Interviewer: The target is a DUF302 domain-containing protein from Thermococcus.

Target sequence: MSVVEDLESEYTYVKEVELHFEDAVERVKEELKKESFGVLSEIRVDKLFKEKISLEIEPYIILGVCNPNYSSQLISIDVNSGAFLPCNILVYVKDKKTYVSAMLPTKAMKITGNEELLKVSEQVERILKNVVDKV

Starting binder sequence: RTLRWYLDDDGVLHLFNAKGDMLIKLNLAAFYKPGLEAYAAAEIDQFKAFFGPDYTFERLTREEFEEIIRAN

This is the structural model for those sequences.
């Protein structure tokens, strides 16, 4: 399934990838590094749910990703824009298929009505879509 | 219930369950220098609050950490 924009018309850019979960996570990290984005946090949601509440779900990781050159611009425009940061990229399995899903910064920032935020968000969004496309 | 943790040489704080599954990784070096040990301790205190009193937290040795990484 290569037409992911039909699937995330709301707030994410989602692609099914032909990789096992662990390989997809590593590929996302590799592509982020090429774009000078660092991974600030990793949360294995599936392991956390099993540990804390004994709930079994298929593999699911949240990657908090950041390039300070962009996040600093956003915060300079509006100090409260940090409420939408860091950007999240998900890798998850659903029905034995692996998906990579990137938050769409322009959709998140649209509620602000701030065109300066939206312009920076467009730059970040193009990068995140390119990362997802190359996994 | 025991959670195990390690602050690695790159400044990444790792949190594992007793089986060695990674639950959370935080790149503290992206935010804090110097004083990474103090910031790691503060994050562990926040994890203690989140997980609650049924959990104990044990810091791994380097050898124990490397064993978990090799097993994964």
């Amino acid at each position: 399934m290569s037409v992911v924009e039909d699937l995330e018309s709301e707030y994410t850019y989602v692609k099914e990838v032909e990789l096992h979960f662990e390989d997809a996570v590593e590929r996302v990290k590799e592509e982020l590094k090429k774009e000078s984005f660092g991974v600030l946090s990793e949360i294995r949601v599936d392991k956390l749910f099993k540990e804390k509440i004994s709930l079994e779900i298929e593999p699911y990781i949240i990657l908090g990703v950041c390039n300070p050159n962009y996040s600093s611009q956003l915060i300079s425009i509006d100090v409260n824009s940090g409420a939408f940061l860091p950007c999240n990229i998900l890798v998850y399995v659903k029905d034995k298929k692996t998906y990579v899903s990137a938050m769409l910064p322009t959709k998140a920032m649209k509620i602000t009505g701030n065109e300066e935020l939206l312009k920076v968000s467009e730059q970040v969004e193009r990068i995140l879509k390119n990362v997802v496309d190359k996994v | 219930r025991t959670l195990r943790w390690y602050l690695d040489d790159d400044g990444v704080l790792h949190l594992f369950n007793a089986k060695g599954d990674m639950l959370i990784k935080l790149n503290l070096a992206a935010f804090y220098k110097p004083g990474l040990e103090a910031y790691a301790a503060a994050e562990i205190d926040q994890f203690k609050a989140f997980f609650g009193p049924d959990y104990t937290f044990e810091r791994l040795t380097r050898e124990e950490f490397e064993e978990i990484i090799r097993a994964n």

Designer: All the structures and binding changes discussed here are computational predictions, not experimental observations.

Interviewer: The first design makes the binder swaps Leu3→Lys, Asp21→Phe and Phe50→Leu. What happens?

Designer: Predicted affinity decreases sharply. In the parent sequence, meaning the best design so far, strand residue Leu3 rests against target Glu51, loop residue Asp21 forms a salt bridge with target Lys47, and helix residue Phe50 lies against target Leu48. The variant has no reliable bound structure, so losing that charge pair is only one possible cause.

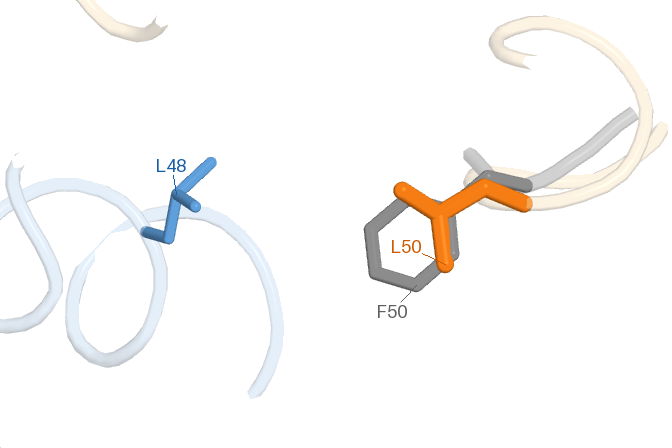
Binder Phe50→Leu beside target Leu48, with the old side chain in gray, the new one in orange and the target in blue. In every panel, a dashed line is a polar contact in that particular model; only those that persist from model to model count as bonds in the text.

Interviewer: What about Leu3→Ala with Tyr55→Phe?

Designer: Predicted affinity decreases. Both original residues touch target Glu51, and Tyr55, on the binder's fourth strand, hydrogen-bonds to its side chain and backbone. Phenylalanine lacks the hydroxyl and alanine has little reach, so both could loosen that patch, though the new arrangement is uncertain.

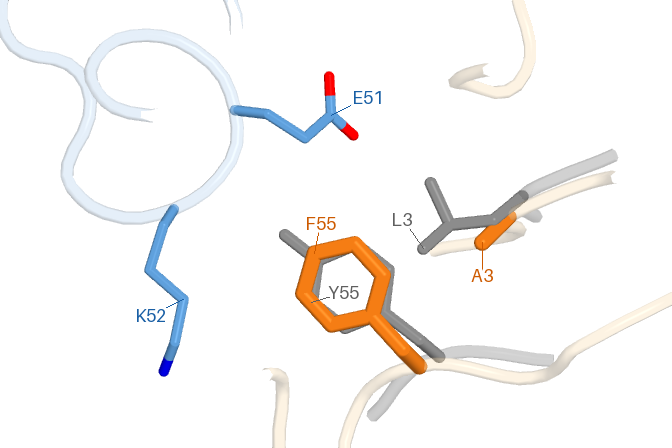
Binder Tyr55→Phe and Leu3→Ala with target Glu51 and Lys52.

Interviewer: And Asn17→Phe, Asp21→Pro and Ala30→Val?

Designer: There is a large decrease in predicted affinity. The binder's loop gives up the amide that hydrogen-bonds to target Glu51 and the acid that pairs with target Lys47. Ala30, in the binder's first helix, only grazes target Leu40. The polar losses are plausible causes, but no dependable model of the complex shows this.

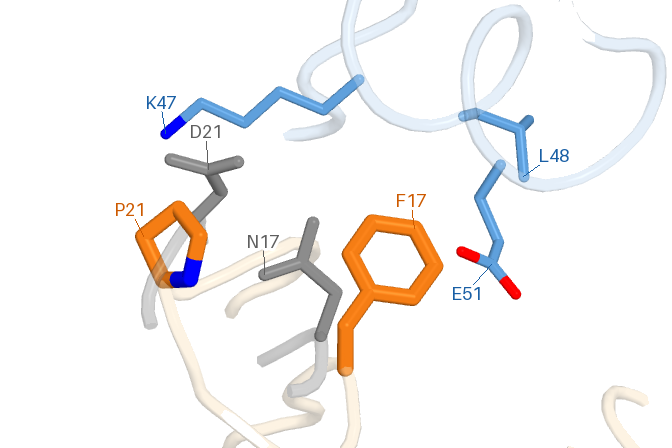
Binder Asn17→Phe and Asp21→Pro with target Lys47, Leu48 and Glu51.

Interviewer: How do Tyr39→Arg and Phe50→Gln fare?

Designer: Predicted affinity increases, and this becomes the parent sequence. Both sit in the binder's second helix. Position 39 has no stable target contact before or after, while position 50 trades packing against target Leu48 for a backbone hydrogen bond to target Lys52. Binder Leu23 now reaches Leu48 and binder Tyr55 reaches Lys52, although binder Asn17 stops resting against target Glu51. Neither swap can be credited alone.

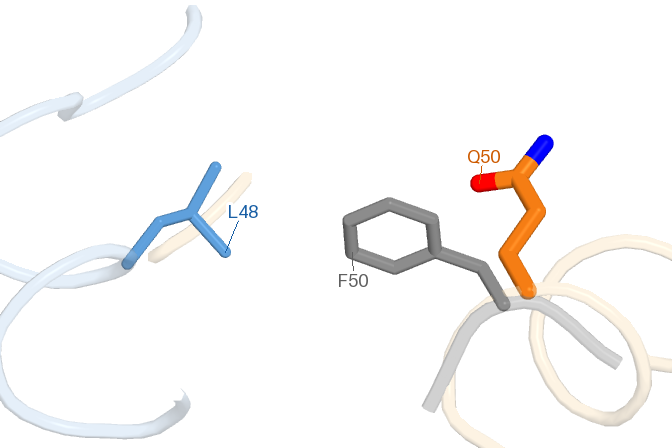
Binder Phe50→Gln beside target Leu48.

Interviewer: What follows from Asp21→Ser and Leu23→Ala?

Designer: Predicted affinity decreases steeply. Leu23, on the binder's third strand, pairs backbone to backbone with target Arg44 and lays its side chain across target Lys47 and Leu48. Alanine would shrink that surface, and serine cannot keep the salt bridge to Lys47. That is inference, since the variant cannot be placed reliably.

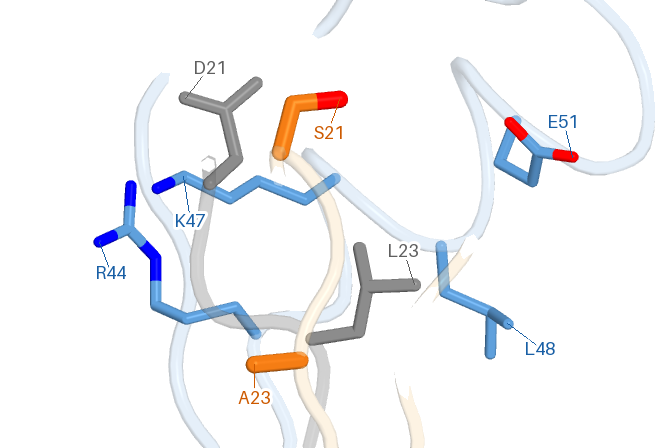
Binder Leu23→Ala and Asp21→Ser with target Arg44, Lys47, Leu48 and Glu51.

Interviewer: And Leu23→Asp with Leu26→Thr?

Designer: That brings a large decrease in predicted affinity, with no clear binding geometry. Aspartate would put a charge against the target's nonpolar Leu48, which is probably costly. Binder Leu26 only brushes target Leu40 and Ser41, but its swap may contribute too.

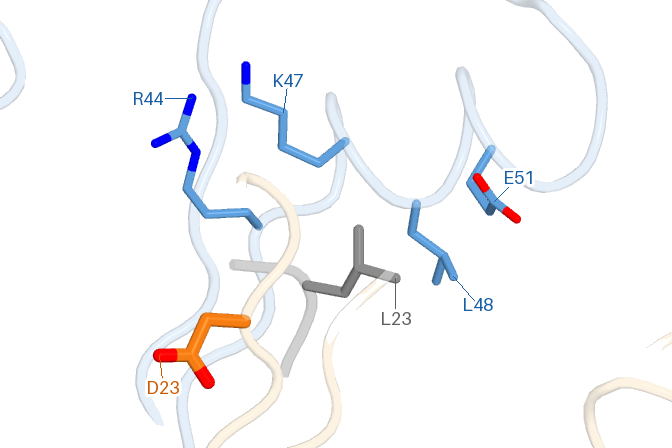
Binder Leu23→Asp with target Arg44, Lys47, Leu48 and Glu51.

Interviewer: What do Leu3→Pro, Leu23→Met and Asn27→Asp do?

Designer: They decrease predicted affinity. Met23 keeps leucine's contacts and adds target Glu51, while Asp27 keeps the backbone pairing and packing with target Leu40. Pro3, however, loses touch with Glu51. Binder Tyr55 also loses its hydrogen bond to that side chain, and contacts with target Lys52 thin out. Proline suits strands poorly and may disturb this corner.

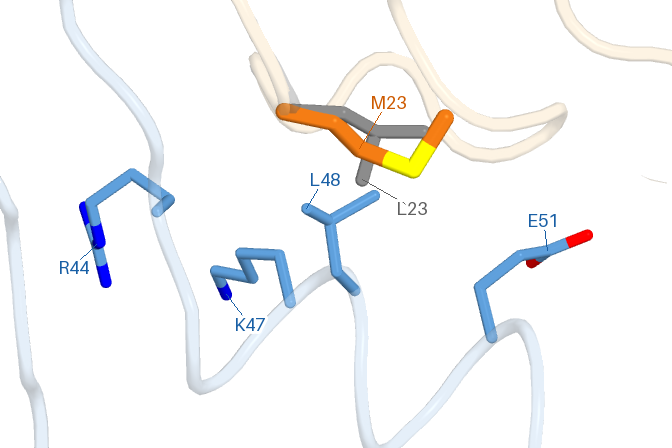
Binder Leu23→Met with target Arg44, Lys47, Leu48 and Glu51.

Interviewer: Suppose the swaps are Asn27→Asp, Pro34→Gln and Gln50→Phe.

Designer: Predicted affinity is essentially unchanged, so the parent sequence stays. Asp27 holds target Leu40 as asparagine does, which fits a bond made through the backbone. Position 34 has no lasting target contact either way. Phe50 gives up the hydrogen bond to target Lys52, and binder Tyr55 also leaves that lysine, while binder Asn17 regains its packing against target Glu51. These shifts may offset each other.

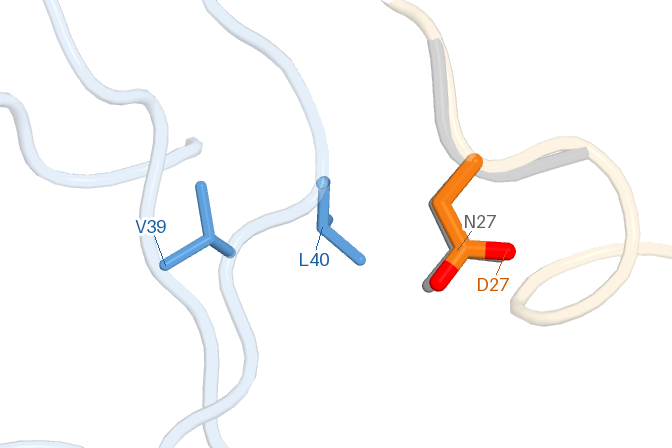
Binder Asn27→Asp beside target Val39 and Leu40.

Interviewer: How about Ile24→Lys and Phe51→Glu?

Designer: Predicted affinity decreases greatly. In the parent sequence both residues lie against target Leu48, and Phe51 also contacts target Lys52. The new complex is too uncertain to read, but charged side chains seem poor replacements for the hydrophobic cover around a leucine.

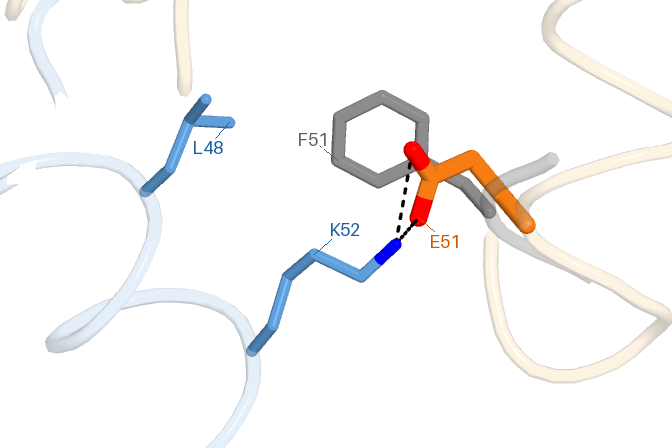
Binder Phe51→Glu with target Leu48 and Lys52.

Interviewer: What does Lys19→Glu do on its own?

Designer: Predicted affinity holds about level, and the swap is not kept. This loop lysine sits near target Lys50, while the glutamate sits near target Glu51, so one repulsion apparently replaces another. Binder Arg1 gains a salt bridge with Glu51, but some contacts with target Lys52 disappear.

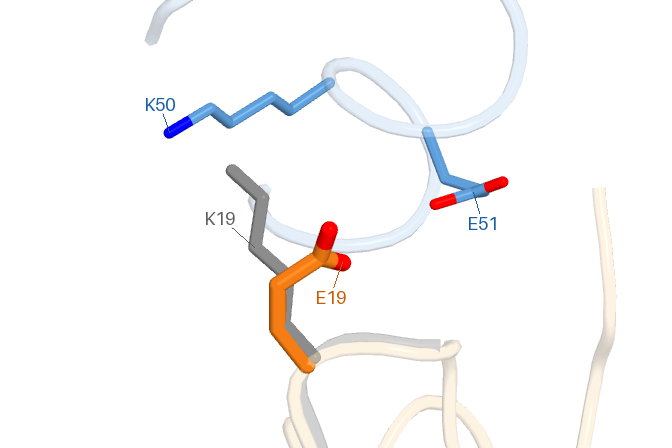
Binder Lys19→Glu with target Lys50 and Glu51.

Interviewer: And Met22→Ile with Lys25→Trp?

Designer: Predicted affinity decreases by a wide margin. Trp25 spreads across target Val39 through Glu42 and keeps the backbone pairing, but it loses lysine's salt bridge with Glu42. Ile22 only skims target Arg44, where methionine rests against it. The added surface apparently fails to repay these losses, though either swap could dominate.

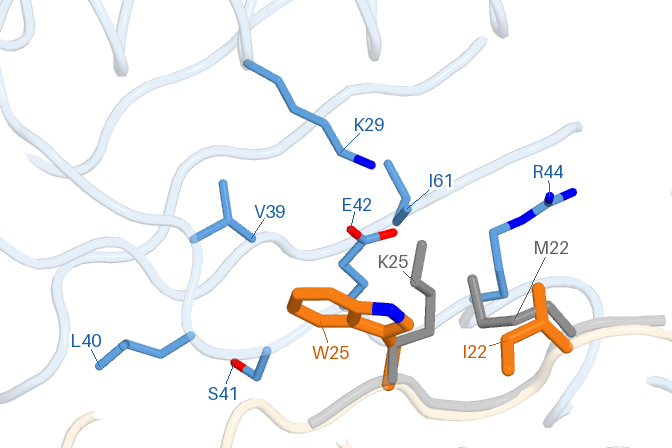
Binder Lys25→Trp and Met22→Ile with target residues including Val39, Leu40, Ser41, Glu42 and Arg44.

Interviewer: What happens with Asn27→Pro?

Designer: This single swap sharply decreases predicted affinity and leaves no trustworthy bound structure. Binder Asn27 pairs through its backbone with target Leu40, as aspartate also can. Proline has no backbone amide hydrogen and restricts the chain's shape, so it probably disrupts the strand pairing.

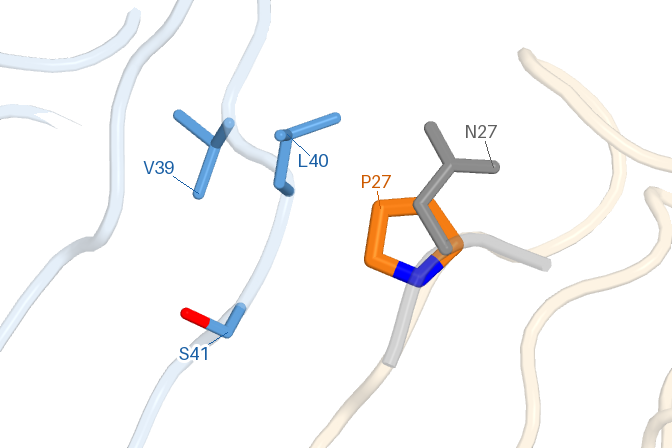
Binder Asn27→Pro with target Val39, Leu40 and Ser41.

Interviewer: What about Leu23→Val, Ile24→Val and Gln50→Val?

Designer: Predicted affinity decreases. Val23 keeps the backbone pairing and target Leu48 but no longer reaches target Lys47, and Val24 loses Leu48. Val50 drops the hydrogen bond to target Lys52, and binder Tyr55 loses part of its hold on target Glu51 and Lys52. Valine may simply be too short at these positions.

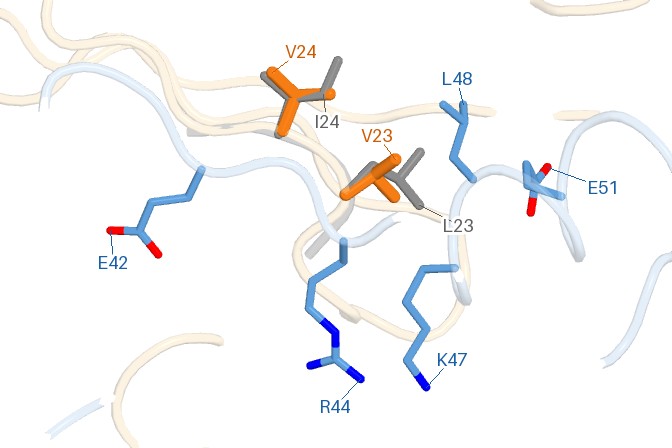
Binder Leu23→Val and Ile24→Val with target Glu42, Arg44, Lys47, Leu48 and Glu51.

Interviewer: And Leu3→Val alone?

Designer: The result is a decrease in predicted affinity. From the binder's first strand, leucine reaches target Glu51, whereas valine makes no persistent contact. Nothing else changes in the contacts, which suggests that leucine's reach and shape matter. The designs carrying lysine, alanine or proline here are consistent with that.

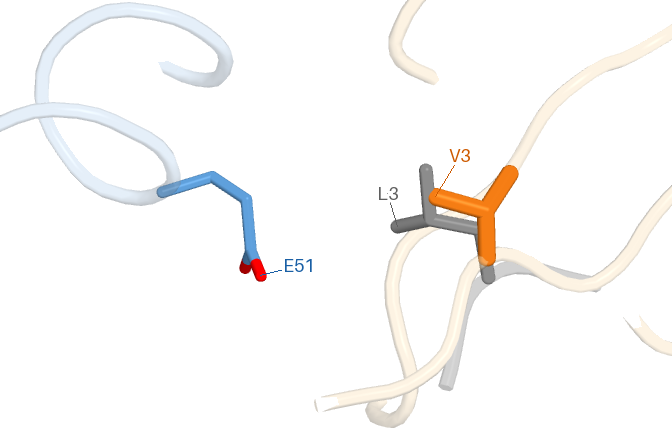
Binder Leu3→Val beside target Glu51.

Interviewer: What does Glu43→Gln do?

Designer: Predicted affinity increases, and the swap joins the parent sequence. It removes a negative charge from the binder's second helix, yet neither residue steadily touches the target. Elsewhere, binder Phe31 gains target Cys66 and Pro68, while some contacts with target Lys52 are lost. The effect seems indirect, and the contacts do not clearly explain it.

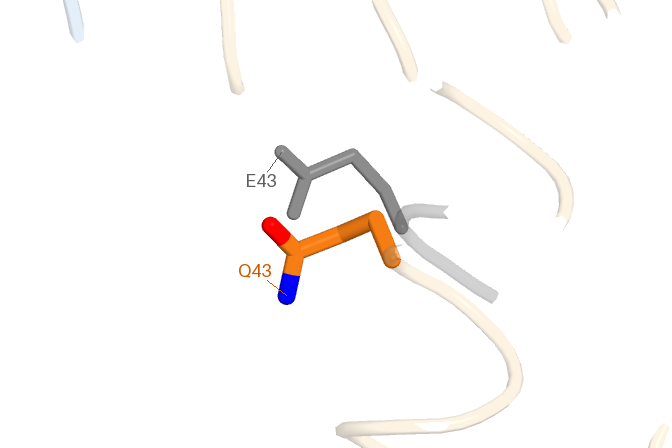
Binder Glu43→Gln, with no target residue near enough to be drawn.

Interviewer: How do Asp21→His and Leu23→Asp fare?

Designer: Predicted affinity decreases heavily, and the binder's placement becomes uncertain. Histidine removes the negative partner of target Lys47, while aspartate replaces the hydrocarbon covering that lysine and target Leu48. An acid at binder position 23 apparently cannot make up for these losses.

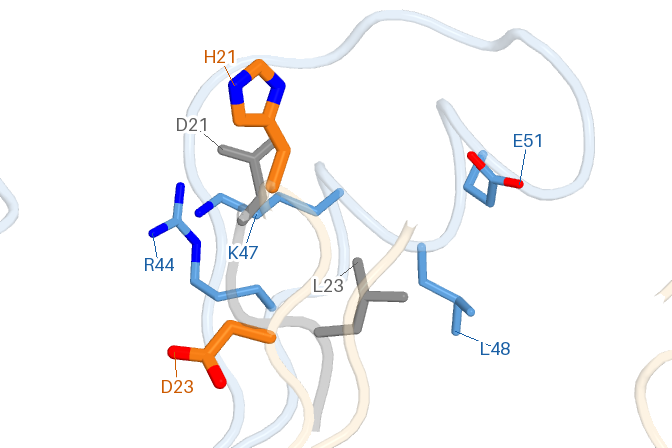
Binder Leu23→Asp and Asp21→His with target Arg44, Lys47, Leu48 and Glu51.

Interviewer: What about Gln50→Phe by itself?

Designer: It decreases predicted affinity. The backbone hydrogen bond from position 50 to target Lys52 disappears, and the ring makes only glancing contact. Binder Phe51 gains a backbone hydrogen bond to that lysine but stops packing against it. In this setting, the ring seems to add bulk without a useful fit.

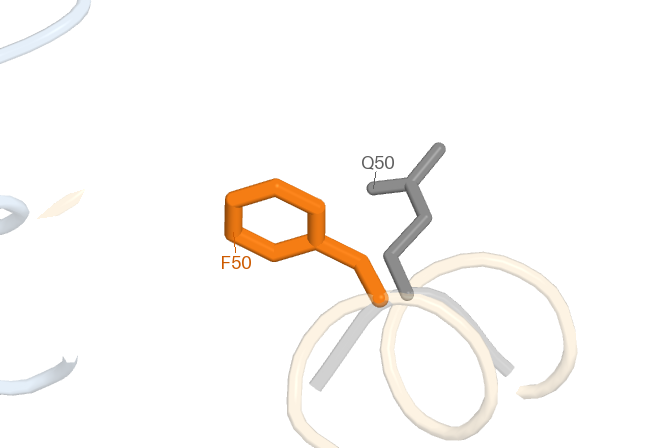
Binder Gln50→Phe, with no target residue close enough to appear.

Interviewer: And Pro34→Gln, Gln50→Phe and Thr56→Ser together?

Designer: Predicted affinity increases, and all three are kept. Unlike proline, Gln34 in the binder's first helix settles against target Leu40, Cys66 and Pro68 and hydrogen-bonds to target Ser71. Binder Phe31 shifts from Cys66 and Pro68 to target Ser41, binder Ala30 meets Leu40, and binder Asn17 gains a hydrogen bond to target Glu51. Phe50 now lies against target Leu48 and Lys52 while keeping the backbone bond. Position 56 stays out of steady contact.

Gln34 looks useful, but the earlier design with both Gln34 and Phe50 shows no gain. That one carries Asp27 and lacks Gln43 and Ser56, so the benefit probably depends on the combination.

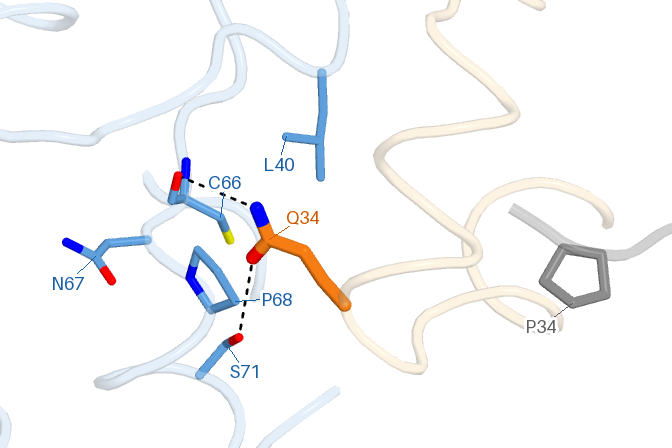
Binder Pro34→Gln, with the old binder laid onto the new pose, beside target Leu40, Cys66, Asn67, Pro68 and Ser71.

Interviewer: Which design is best overall?

Designer: That last one, with a large increase in predicted affinity over the start and a confidently modelled interface. It carries Pro34→Gln, Tyr39→Arg, Glu43→Gln and Thr56→Ser, with position 50 back at phenylalanine.

Final binder sequence: RTLRWYLDDDGVLHLFNAKGDMLIKLNLAAFYKQGLEARAAAQIDQFKAFFGPDYSFERLTREEFEEIIRAN

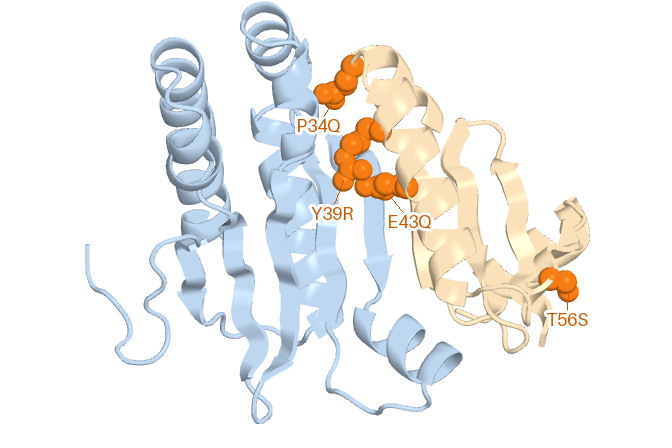
The whole final complex, with the target in pale blue, the binder in pale orange and the side chains that differ from the start as orange spheres.

Interviewer: So what does this target want from a binder?

Designer: The predictions favor a strand whose positions 23, 25 and 27 pair with the backbone of target Arg44, Glu42 and Leu40. Around target Leu48 they favor sizeable hydrophobic side chains, here binder Leu23, Ile24 and Phe51, with phenylalanine or glutamine at 50 depending on context. Target Glu51 is best met by binder Leu3 and the hydrogen-bonding Asn17 and Tyr55. Binder Lys25 complements target Glu42, and binder Asp21 sits against target Lys47, although their salt bridge is absent from the final model.

The best design also extends the interface, with binder Gln34 bonding to target Ser71, binder Phe31 touching target Pro86, and binder Leu36 and Arg39 engaging target Leu85.

The predictions disfavor proline at binder position 27 and valine at 3. With less certainty, because those swaps come in groups, they also argue against charged or shorter side chains facing target Leu48, and against giving up the binder's polar groups at 17, 21, 25 and 55.